A binder has little polar chemistry to work with at this site on a bacterial oxidoreductase. The surface is built largely from glycine, alanine and aliphatic side chains, with a helix lying beside a strand whose backbone is open to hydrogen bonding. The problem is to cover that greasy surface closely while satisfying the polar groups that get buried along the way. Every structure and binding effect described here comes from calculation, not experiment.

Target sequence: MTKKLSGKVALVTGGSRGIGAASARALAAEGAALARQSAVNVDGVITAIRAAAKLMGEGGRIVTIGSDIATRASFPGLADYAATKAAVVGYSKGAARDLGPRGITVNVLQPGSINTDMNPDDDRDFADLQRKQHALQRFGKPEEIAAGVLFLASPEASFVTGTVLNVDGGFGA

Starting minibinder, 68 residues: SREEIRELIREAYEEQLRKNGENDPDSEESLEAIEELTDVAERGLRFALPVDDDGRLSLIINVDDDDQ

Computed backbone of the complex, before any changes:
């Protein structure tokens, strides 16, 4: 990965674990960092994209990491999750059109079930149910999500924009 | 703190400017953008602003909660 990510980055963290931590470690190896974490809404994502685009030069990358529906099925608010997911994807596609003339790509990465402290790959029935929902019959690793993020954020992904990349072991198939 | 968050965001932007041979971080537009990102970070949005070797600033957003 020549010229992927290097140099100093802004870091706003809230003790990240799981997918966020793996992405942070991968980006830190490329010279990146993470912002603080808690609850998220669509307005926050839109604001971040618009503000960051004002700071970006040509050839920047915008990657939004979503969560899969299987992870959210254990919690109240499934309808709100689905609406948020659809809105983020819809906005991402519009932003890709708006920012494309500046060489900026805008994509969403959708993970499957990932082995994290919040959603551990263990011997309970819920973990078994999740494994069976994936074509690969297993949980993914945070590193496997981080690999997708690094690709979408790389110079090599210059013709990839306005898309949703499923890194989900075939969950959505 | 808010000041720490703002400084981290400003440092990423200044790194982009430095690598591109520019040195005007205080434009009204850039200051407004830094404040907007600071506000969103205070409200809990997870993101990173990596800058590559060629001075390109990027945005990585994680919309999920950390389970820590």
């Amino acid at each position: 990965m020549t010229k992927k990510l290097s140099g100093k980055v802004a870091l706003v963290t809230g003790g990240s674990r799981g997918i966020g931590a793996a992405s942070a470690r991968a980006l830190a190896a490329e010279g990146a960092a993470l912002a603080r974490q808690s609850a998220v809404n669509v307005d926050g994502v839109i604001t971040a994209i618009r503000a960051a685009a004002k700071l970006m030069g040509e050839g920047g990358r915008i990657v939004t990491i979503g969560s899969d529906i299987a992870t959210r099925a254990s919690f109240p608010g499934l309808a709100d999750y689905a609406a948020t997911k659809a809105a983020v994807v819809g906005y991402s596609k519009g932003a890709a059109r708006d920012l494309g003339p500046r060489g900026i790509t805008v994509n969403v990465l959708q993970p499957g079930s990932i082995n994290t402290d919040m959603n551990p790959d263990d011997d309970r029935d819920f973990a078994d149910l999740q494994r069976k929902q994936h074509a690969l019959q297993r949980f993914g690793k945070p590193e496997e999500i981080a690999a997708g993020v690094l690709f979408l954020a790389s110079p090599e992904a210059s013709f990839v924009t306005g898309t949703v990349l499923n890194v989900d072991g075939g969950f959505g198939a | 703190s808010r000041e720490e968050i703002r400084e981290l965001i400003r440092e990423a932007y200044e790194e982009q400017l430095r690598k591109n041979g520019e040195n005007d971080p205080d434009s009204e537009e850039s200051l407004e953008a830094i404040e907007e990102l600071t506000d969103v970070a205070e409200r809990g949005l997870r993101f990173a602003l990596p800058v590559d070797d060629d001075g390109r600033l990027s945005l990585i957003i994680n919309v999920d909660d950390d389970d820590q």

In the starting model, the binder's second helix lies against the target helix bearing A48, A51 and L55. A binder strand, residues 57 to 61, pairs with the target strand running from R61 to I65. Each variant is made from the baseline, the best design so far, and compared with it. All edits are to the binder.

## Variant 1: E11I+E36F

Applied to this binder, E11I+E36F is predicted to be neutral for binding. Position 11, in the first helix, makes no lasting contact with either side chain. In the second helix, E36 rests against target A51 and forms a salt bridge with K54, whereas F36 lies on target T47. The pose shifts, and binder D53 loses its hydrogen bond to target S6. The salt bridge seems replaceable, perhaps because the ring offers nonpolar contact in exchange.

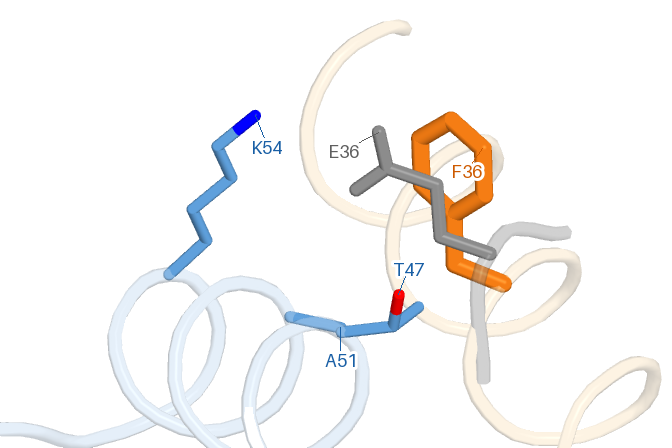
E36F beside target T47, A51 and K54, with the old side chain gray, the new one orange and target residues blue. Throughout, dashed lines are the polar contacts of just the one model drawn; the text counts only contacts that most of the models share.

## Variant 2: I61V+D67A

I61V+D67A leaves predicted binding flat against the baseline. Valine, one carbon shorter than isoleucine, no longer reaches target I49, but it keeps V45 and T64 and the backbone hydrogen bonds to target V63 and I65. The tail residue D67 only grazes target M118, and alanine has no steady partner. The pose moves, but this much trimming appears tolerable.

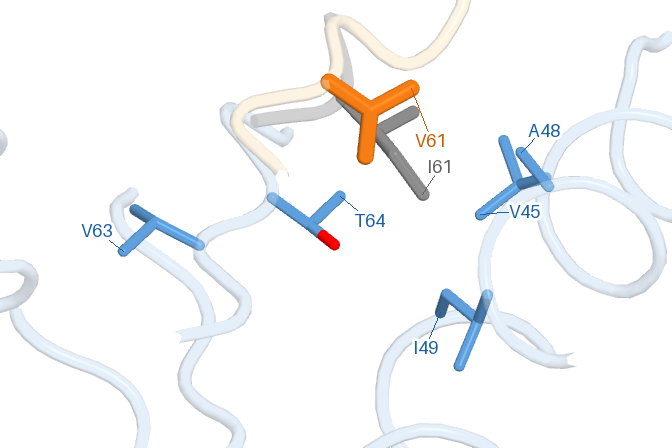
I61V among target V45, I49, V63 and T64.

## Variant 3: A33P+D52Q

The A33P+D52Q variant shows greatly reduced binding in the prediction, and no reliable pose emerges. Binder A33 normally nestles against target A51, K54 and L55, while the loop residue D52 touches target L5. Proline lacks the amide hydrogen that a helix needs, so distortion of the second helix is a plausible cause, though D52Q may contribute.

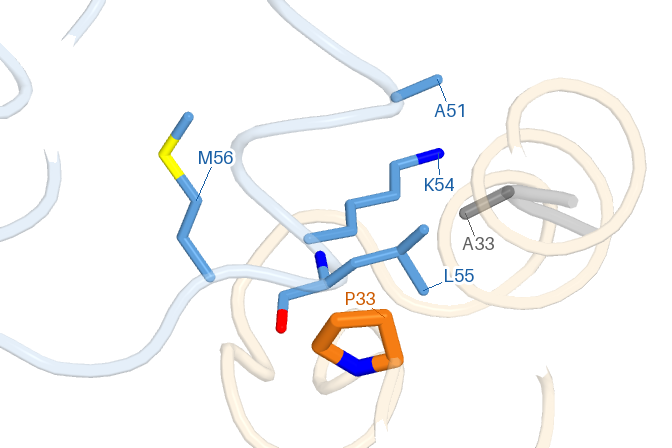
A33P near target A51, K54 and L55, with the variant laid onto the earlier pose.

## Variant 4: D67F+Q68W

Compared with the baseline, D67F+Q68W produces about equivalent modelled binding. These tail positions start with almost no contact. Now F67 meets target I65 and I145 and W68 meets target L11, while binder V40 loses touch with target G44. New hydrophobic contacts need not add up to a gain, possibly because pinning down a flexible tail has its own cost.

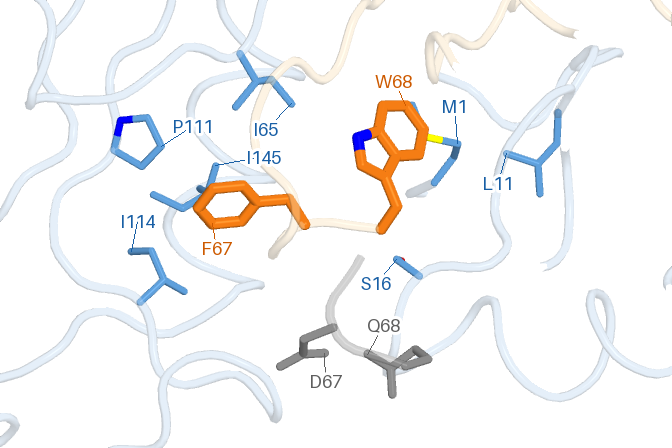
D67F+Q68W near target L11, I65 and I145, with the old binder laid onto the new pose.

## Variant 5: E15A+L59A

Following E15A+L59A, the complex is predicted to be far less stable, and the binder cannot be placed with confidence. Binder E15 only brushes target K8. L59, however, reaches from the binder strand in among target A48, I49, A52 and I62. Alanine would leave a hollow between the target's helix and strand, which makes L59A the likelier culprit.

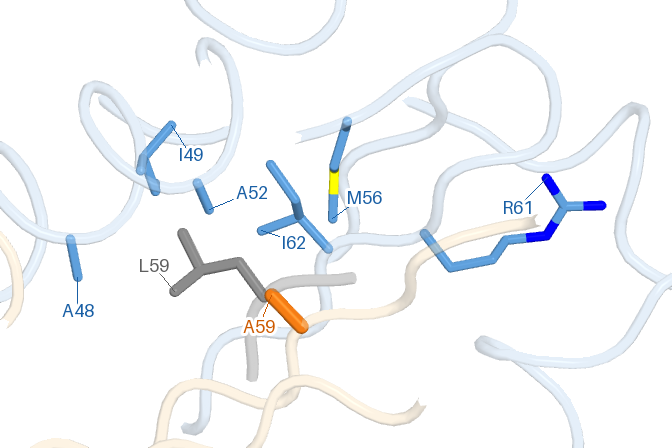
L59A among target A48, I49, A52 and I62.

## Variant 6: E11A+R46P

E11A+R46P is predicted to have little effect on binding. Position 11 again stays clear of the target. The loop residue R46 gives up a hydrogen bond to target S16 and contact with Q37, and proline merely skims target V12 and T13. In the shifted pose, binder V63 gains contact with target T64. The arginine's interactions look dispensable.

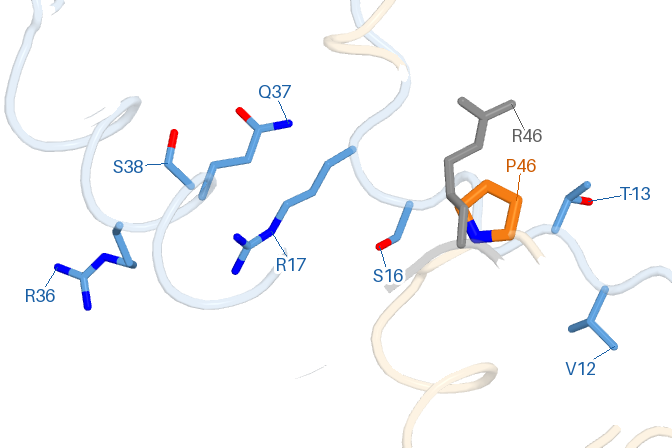
R46P near target V12, T13, S16 and Q37.

## Variant 7: S58D+D66N

With S58D+D66N, computed binding falls far below the baseline, and the model settles on no trustworthy arrangement. Binder S58 lies against target R61 and hydrogen-bonds to its backbone, while D66 has no steady contact. Aspartate might seem a natural partner for arginine, but it favors strands poorly and is costly to bury beside backbone. That could explain the loss, although D66N is not cleared.

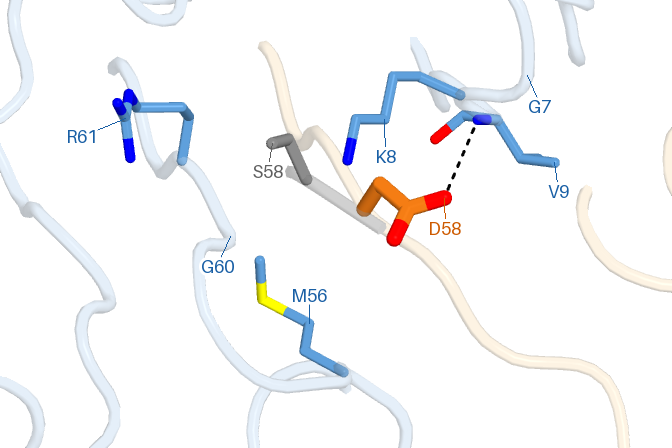
S58D near target V9, M56, G60 and R61.

## Variant 8: R46P+D67S

The R46P+D67S variant shows essentially unchanged predicted binding. Neither new residue holds a contact with the target. As the pose adjusts, the backbone of binder V63 gains a hydrogen bond to target K85, while binder P50 and D53 let go of target V9 and S6. Proline is again tolerated at 46, and position 67 has now accepted alanine, phenylalanine and serine.

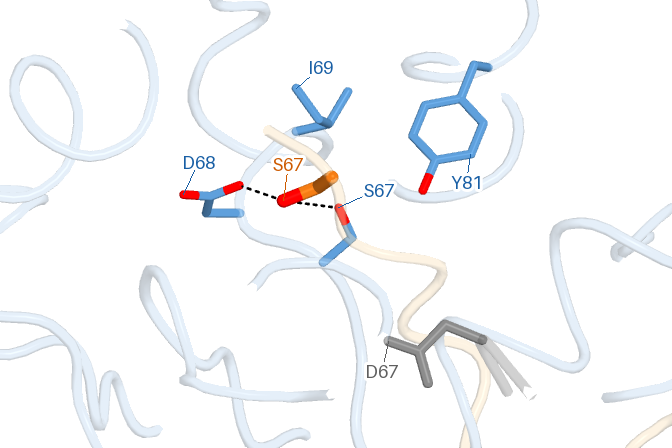
D67S near target S67, D68, I69 and Y81, with the old binder laid onto the new pose.

## Variant 9: L37R+L45F

Against the baseline, L37R+L45F is expected to give much looser binding, with no dependable pose. Binder L37 covers target A48 and A51, and the loop residue L45 covers target V40 and V45. Arginine brings a charge to a patch of methyl groups, and phenylalanine brings a rigid ring to a space fitted by leucine. Either could be responsible.

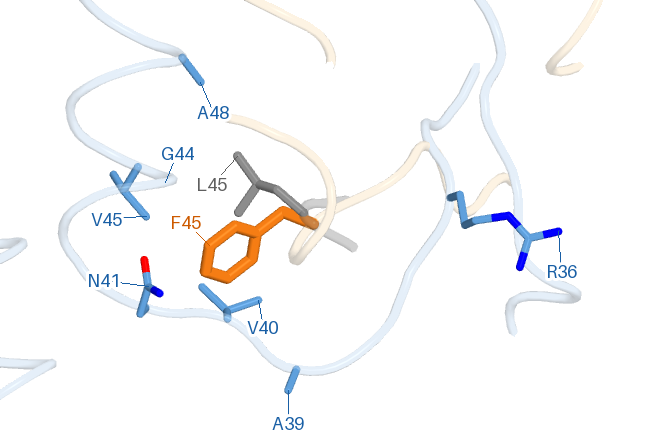
L45F near target V40, G44 and V45, with the variant laid onto the earlier pose.

## Variant 10: V51S+S58Y

After V51S+S58Y, the modelled complex is much less stable and its geometry is uncertain. Binder V51 has only glancing contact with the target loop from S6 to V9. Tyrosine at 58 may be too large for the place that serine occupies beside target R61. Both variants with a longer side chain here fare badly, but each carries a second edit.

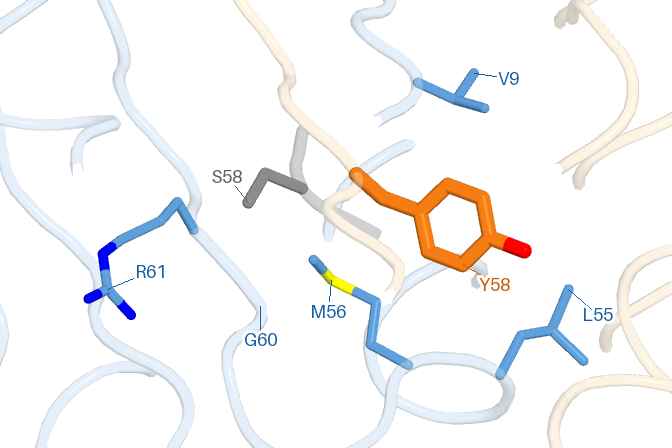
S58Y near target V9, M56, G60 and R61.

## Variant 11: S58V+L59F

In this binder, S58V+L59F is predicted to be detrimental to binding. V58 still touches target R61 but has no hydroxyl for hydrogen bonding. F59 keeps leucine's neighbors and backbone pairing. The pose shifts, bringing binder I5, L8 and A48 onto target V9, L5 and V12, while binder P50, D53 and I61 lose target V9, S6 and I49. The ring may fit only by displacing the binder, though its effect cannot be separated from the valine's.

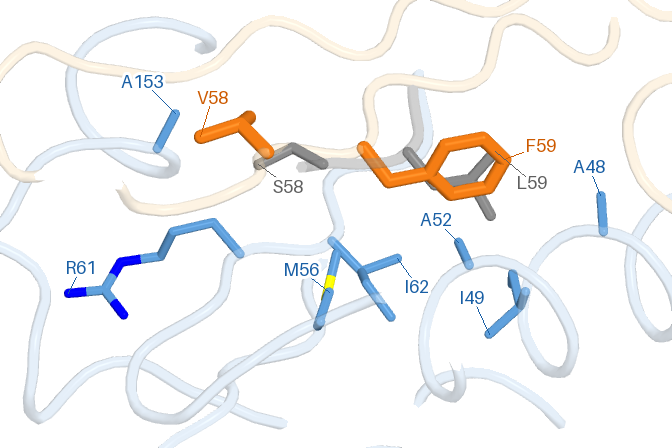
S58V+L59F among target A48, I49, A52, R61 and I62.

## Variant 12: L8R+D64L

L8R+D64L moves predicted binding up, and this variant becomes the baseline. In the first helix, R8 only skims the target loop around A10 and L11, much as leucine does. Just past the binder strand, L64 grazes target S67, as aspartate does. The pose shifts, and binder L57 gains contact with target M56. Removing a carboxylate near target D68 might help, but the contacts do not clearly explain the gain or assign it to either edit.

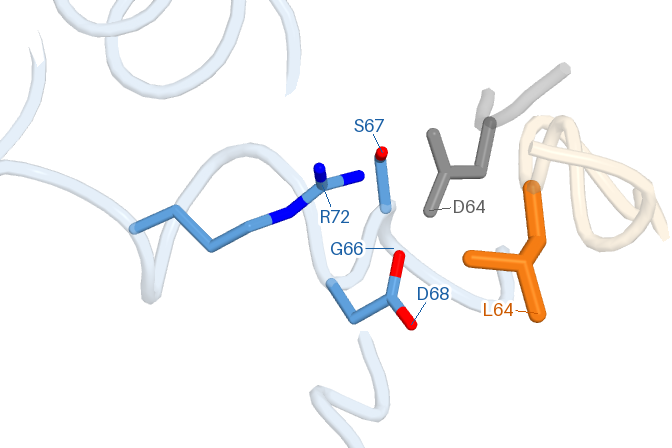
D64L near target G66, S67, D68 and R72.

## Variant 13: L49Y+D66W

The L49Y+D66W variant shows sharply reduced computed binding relative to the new baseline. The loop residue at 49 exchanges faint contact with target A52 for faint contact with L11, V12 and T13. W66 brushes target P111, and binder L64 gains contact with target I65 and G66. Neither aromatic ring finds a snug seat, but these contacts do not account for so large a drop.

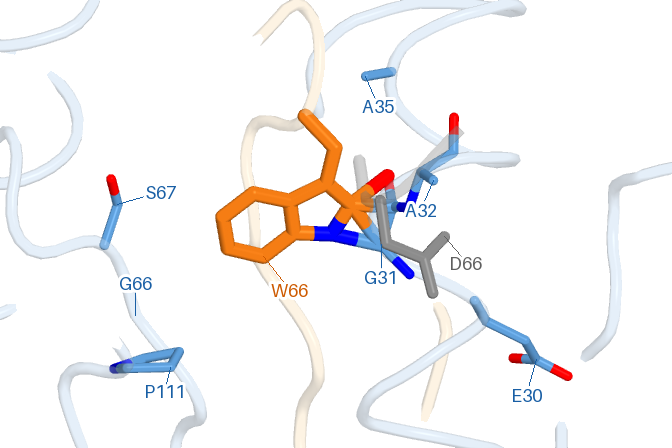
D66W near target G66, S67 and P111, with the old binder laid onto the new pose.

## Variant 14: R8Y+F47K

Set against the baseline, R8Y+F47K produces far looser predicted binding and no credible pose. Binder R8 and F47 both lie lightly against the target loop around L11. Such slight contacts leave the result unexplained. One possibility is that the phenylalanine helps organize the binder's own loop, a job for which charged lysine is poorly suited.

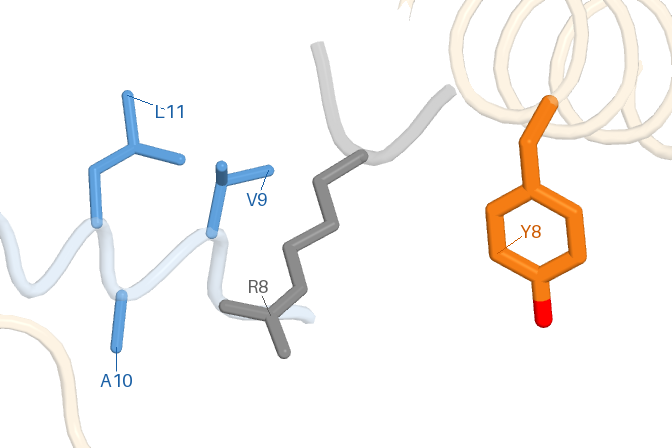
R8Y near target V9, A10 and L11, with the variant laid onto the earlier pose.

## Variant 15: E36P+L45V

Following E36P+L45V, the complex is computed to be less stable. P36 loses the salt bridge to target K54 and only grazes T47 and A51. Binder V45 keeps target G44 but falls short of target V45. Binder I34 also leaves target L55, and a new salt bridge from binder R43 to target D43 does not make up the deficit. Since the variant with F36 does without the K54 bridge, helix distortion or the shorter reach at 45 is the more likely cause.

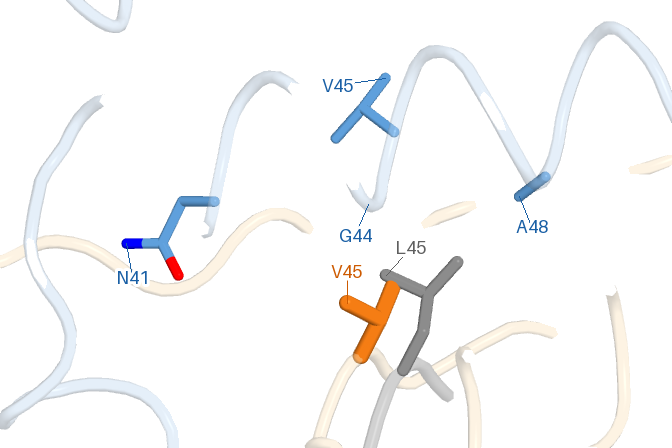
L45V near target N41, G44, V45 and A48.

## Variant 16: D52E+I61A

D52E+I61A is predicted to weaken binding. Position 52 loses only a faint contact with target S6. A61 preserves the backbone hydrogen bonds to target V63 and I65 but gives up the side-chain contacts with V45, I49 and T64, while binder V63 picks up target K85. Compare the tolerated valine at 61: strand pairing seems to need a side chain large enough to reach the target helix.

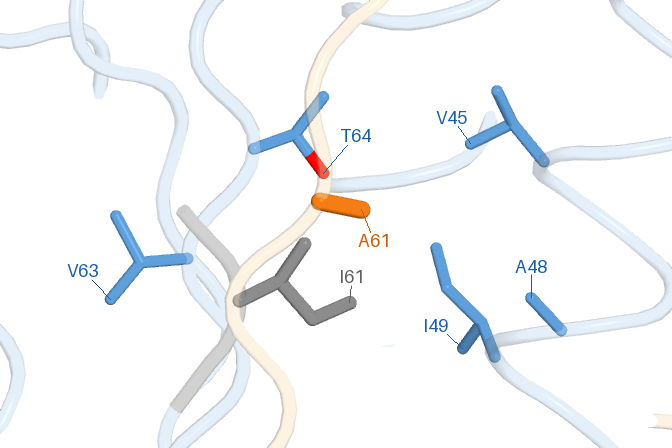
I61A among target V45, I49, V63 and T64.

## Variant 17: A41D+R56Q

With A41D+R56Q, predicted binding is far down from the baseline, and the binder's placement is unresolved. Binder A41 ends the second helix close to target T13, and R56 lies on target G59 just before the binder strand. A carboxylate may be hard to accommodate in alanine's small space, but the loss of the arginine could also matter.

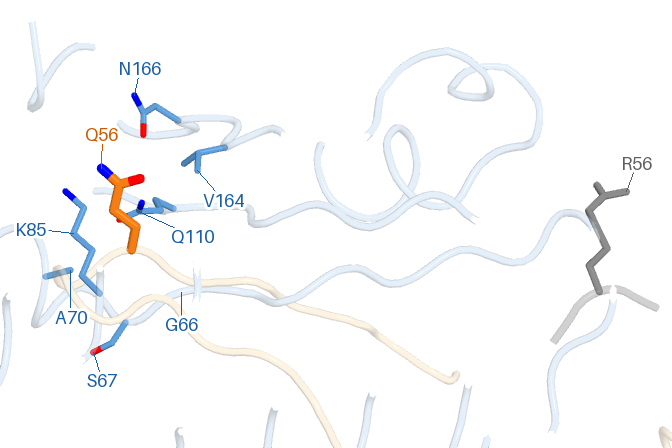
R56Q with target K85, Q110, V164 and N166, with the variant laid onto the earlier pose.

## Variant 18: L57M+V63L

The L57M+V63L variant shows improved binding in the prediction and becomes the baseline. M57 keeps contact with target M56 but loses L55. Binder L63 retains valine's contact with target T64 and its backbone hydrogen bond to I65, and it also reaches target V45 and G66. That extra coverage plausibly helps, although neither edit is tested alone. The pose shifts and binder S58 loses its hydrogen bond to target R61, so that bond appears not to be essential.

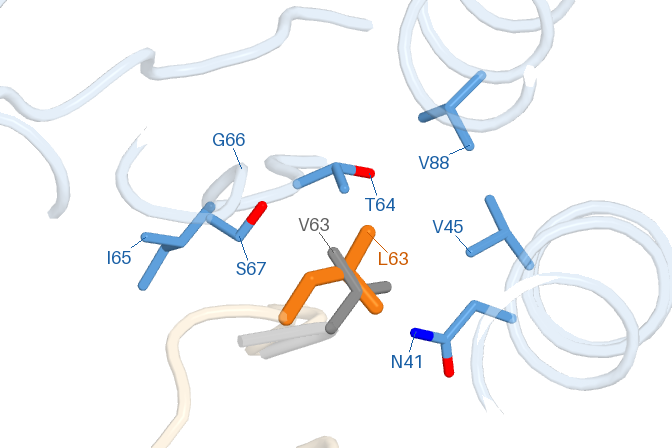
V63L near target V45, T64, I65 and G66.

## The resulting design

The best design overall carries L8R+D64L and L57M+V63L. It is predicted to bind better than the start, and its interface is modelled with confidence.

Final sequence: SREEIRERIREAYEEQLRKNGENDPDSEESLEAIEELTDVAERGLRFALPVDDDGRMSLIINLLDDDQ

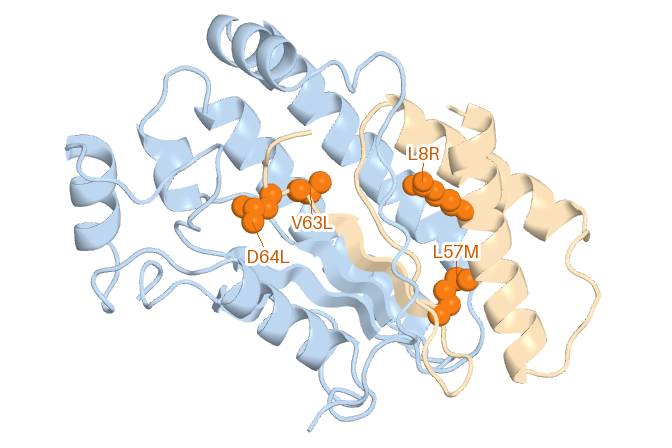
The final complex, with the target pale blue, the binder pale orange and the side chains that differ from the start as orange spheres.

## What this target wants

The predictions favor a binder strand paired with target R61, V63 and I65, with aliphatic side chains filling the space between the target's strand and helix. That means leucine at binder position 59, isoleucine or valine at 61, and probably leucine at 63. A small serine is favored at 58. The best design also has methionine at 57, leucine at 64 and arginine at 8, though their separate contributions are unknown.

Along the target helix, the predictions favor an unbroken binder helix with alanine at 33 and leucine at 37, followed by leucine at loop position 45. Binder positions 11, 46 and 67 tolerate change, and neither the salt bridge at 36 nor extra aromatics at 67 and 68 appear decisive.

The edits to avoid, each inferred from paired changes, are prolines in the second helix, charges at 37 or 41, alanine at 59 or 61, and rings at 45, 58 or 59. Binder F47, D52 and D66 also deserve caution, since every variant that alters them loses predicted binding despite their sparse contacts.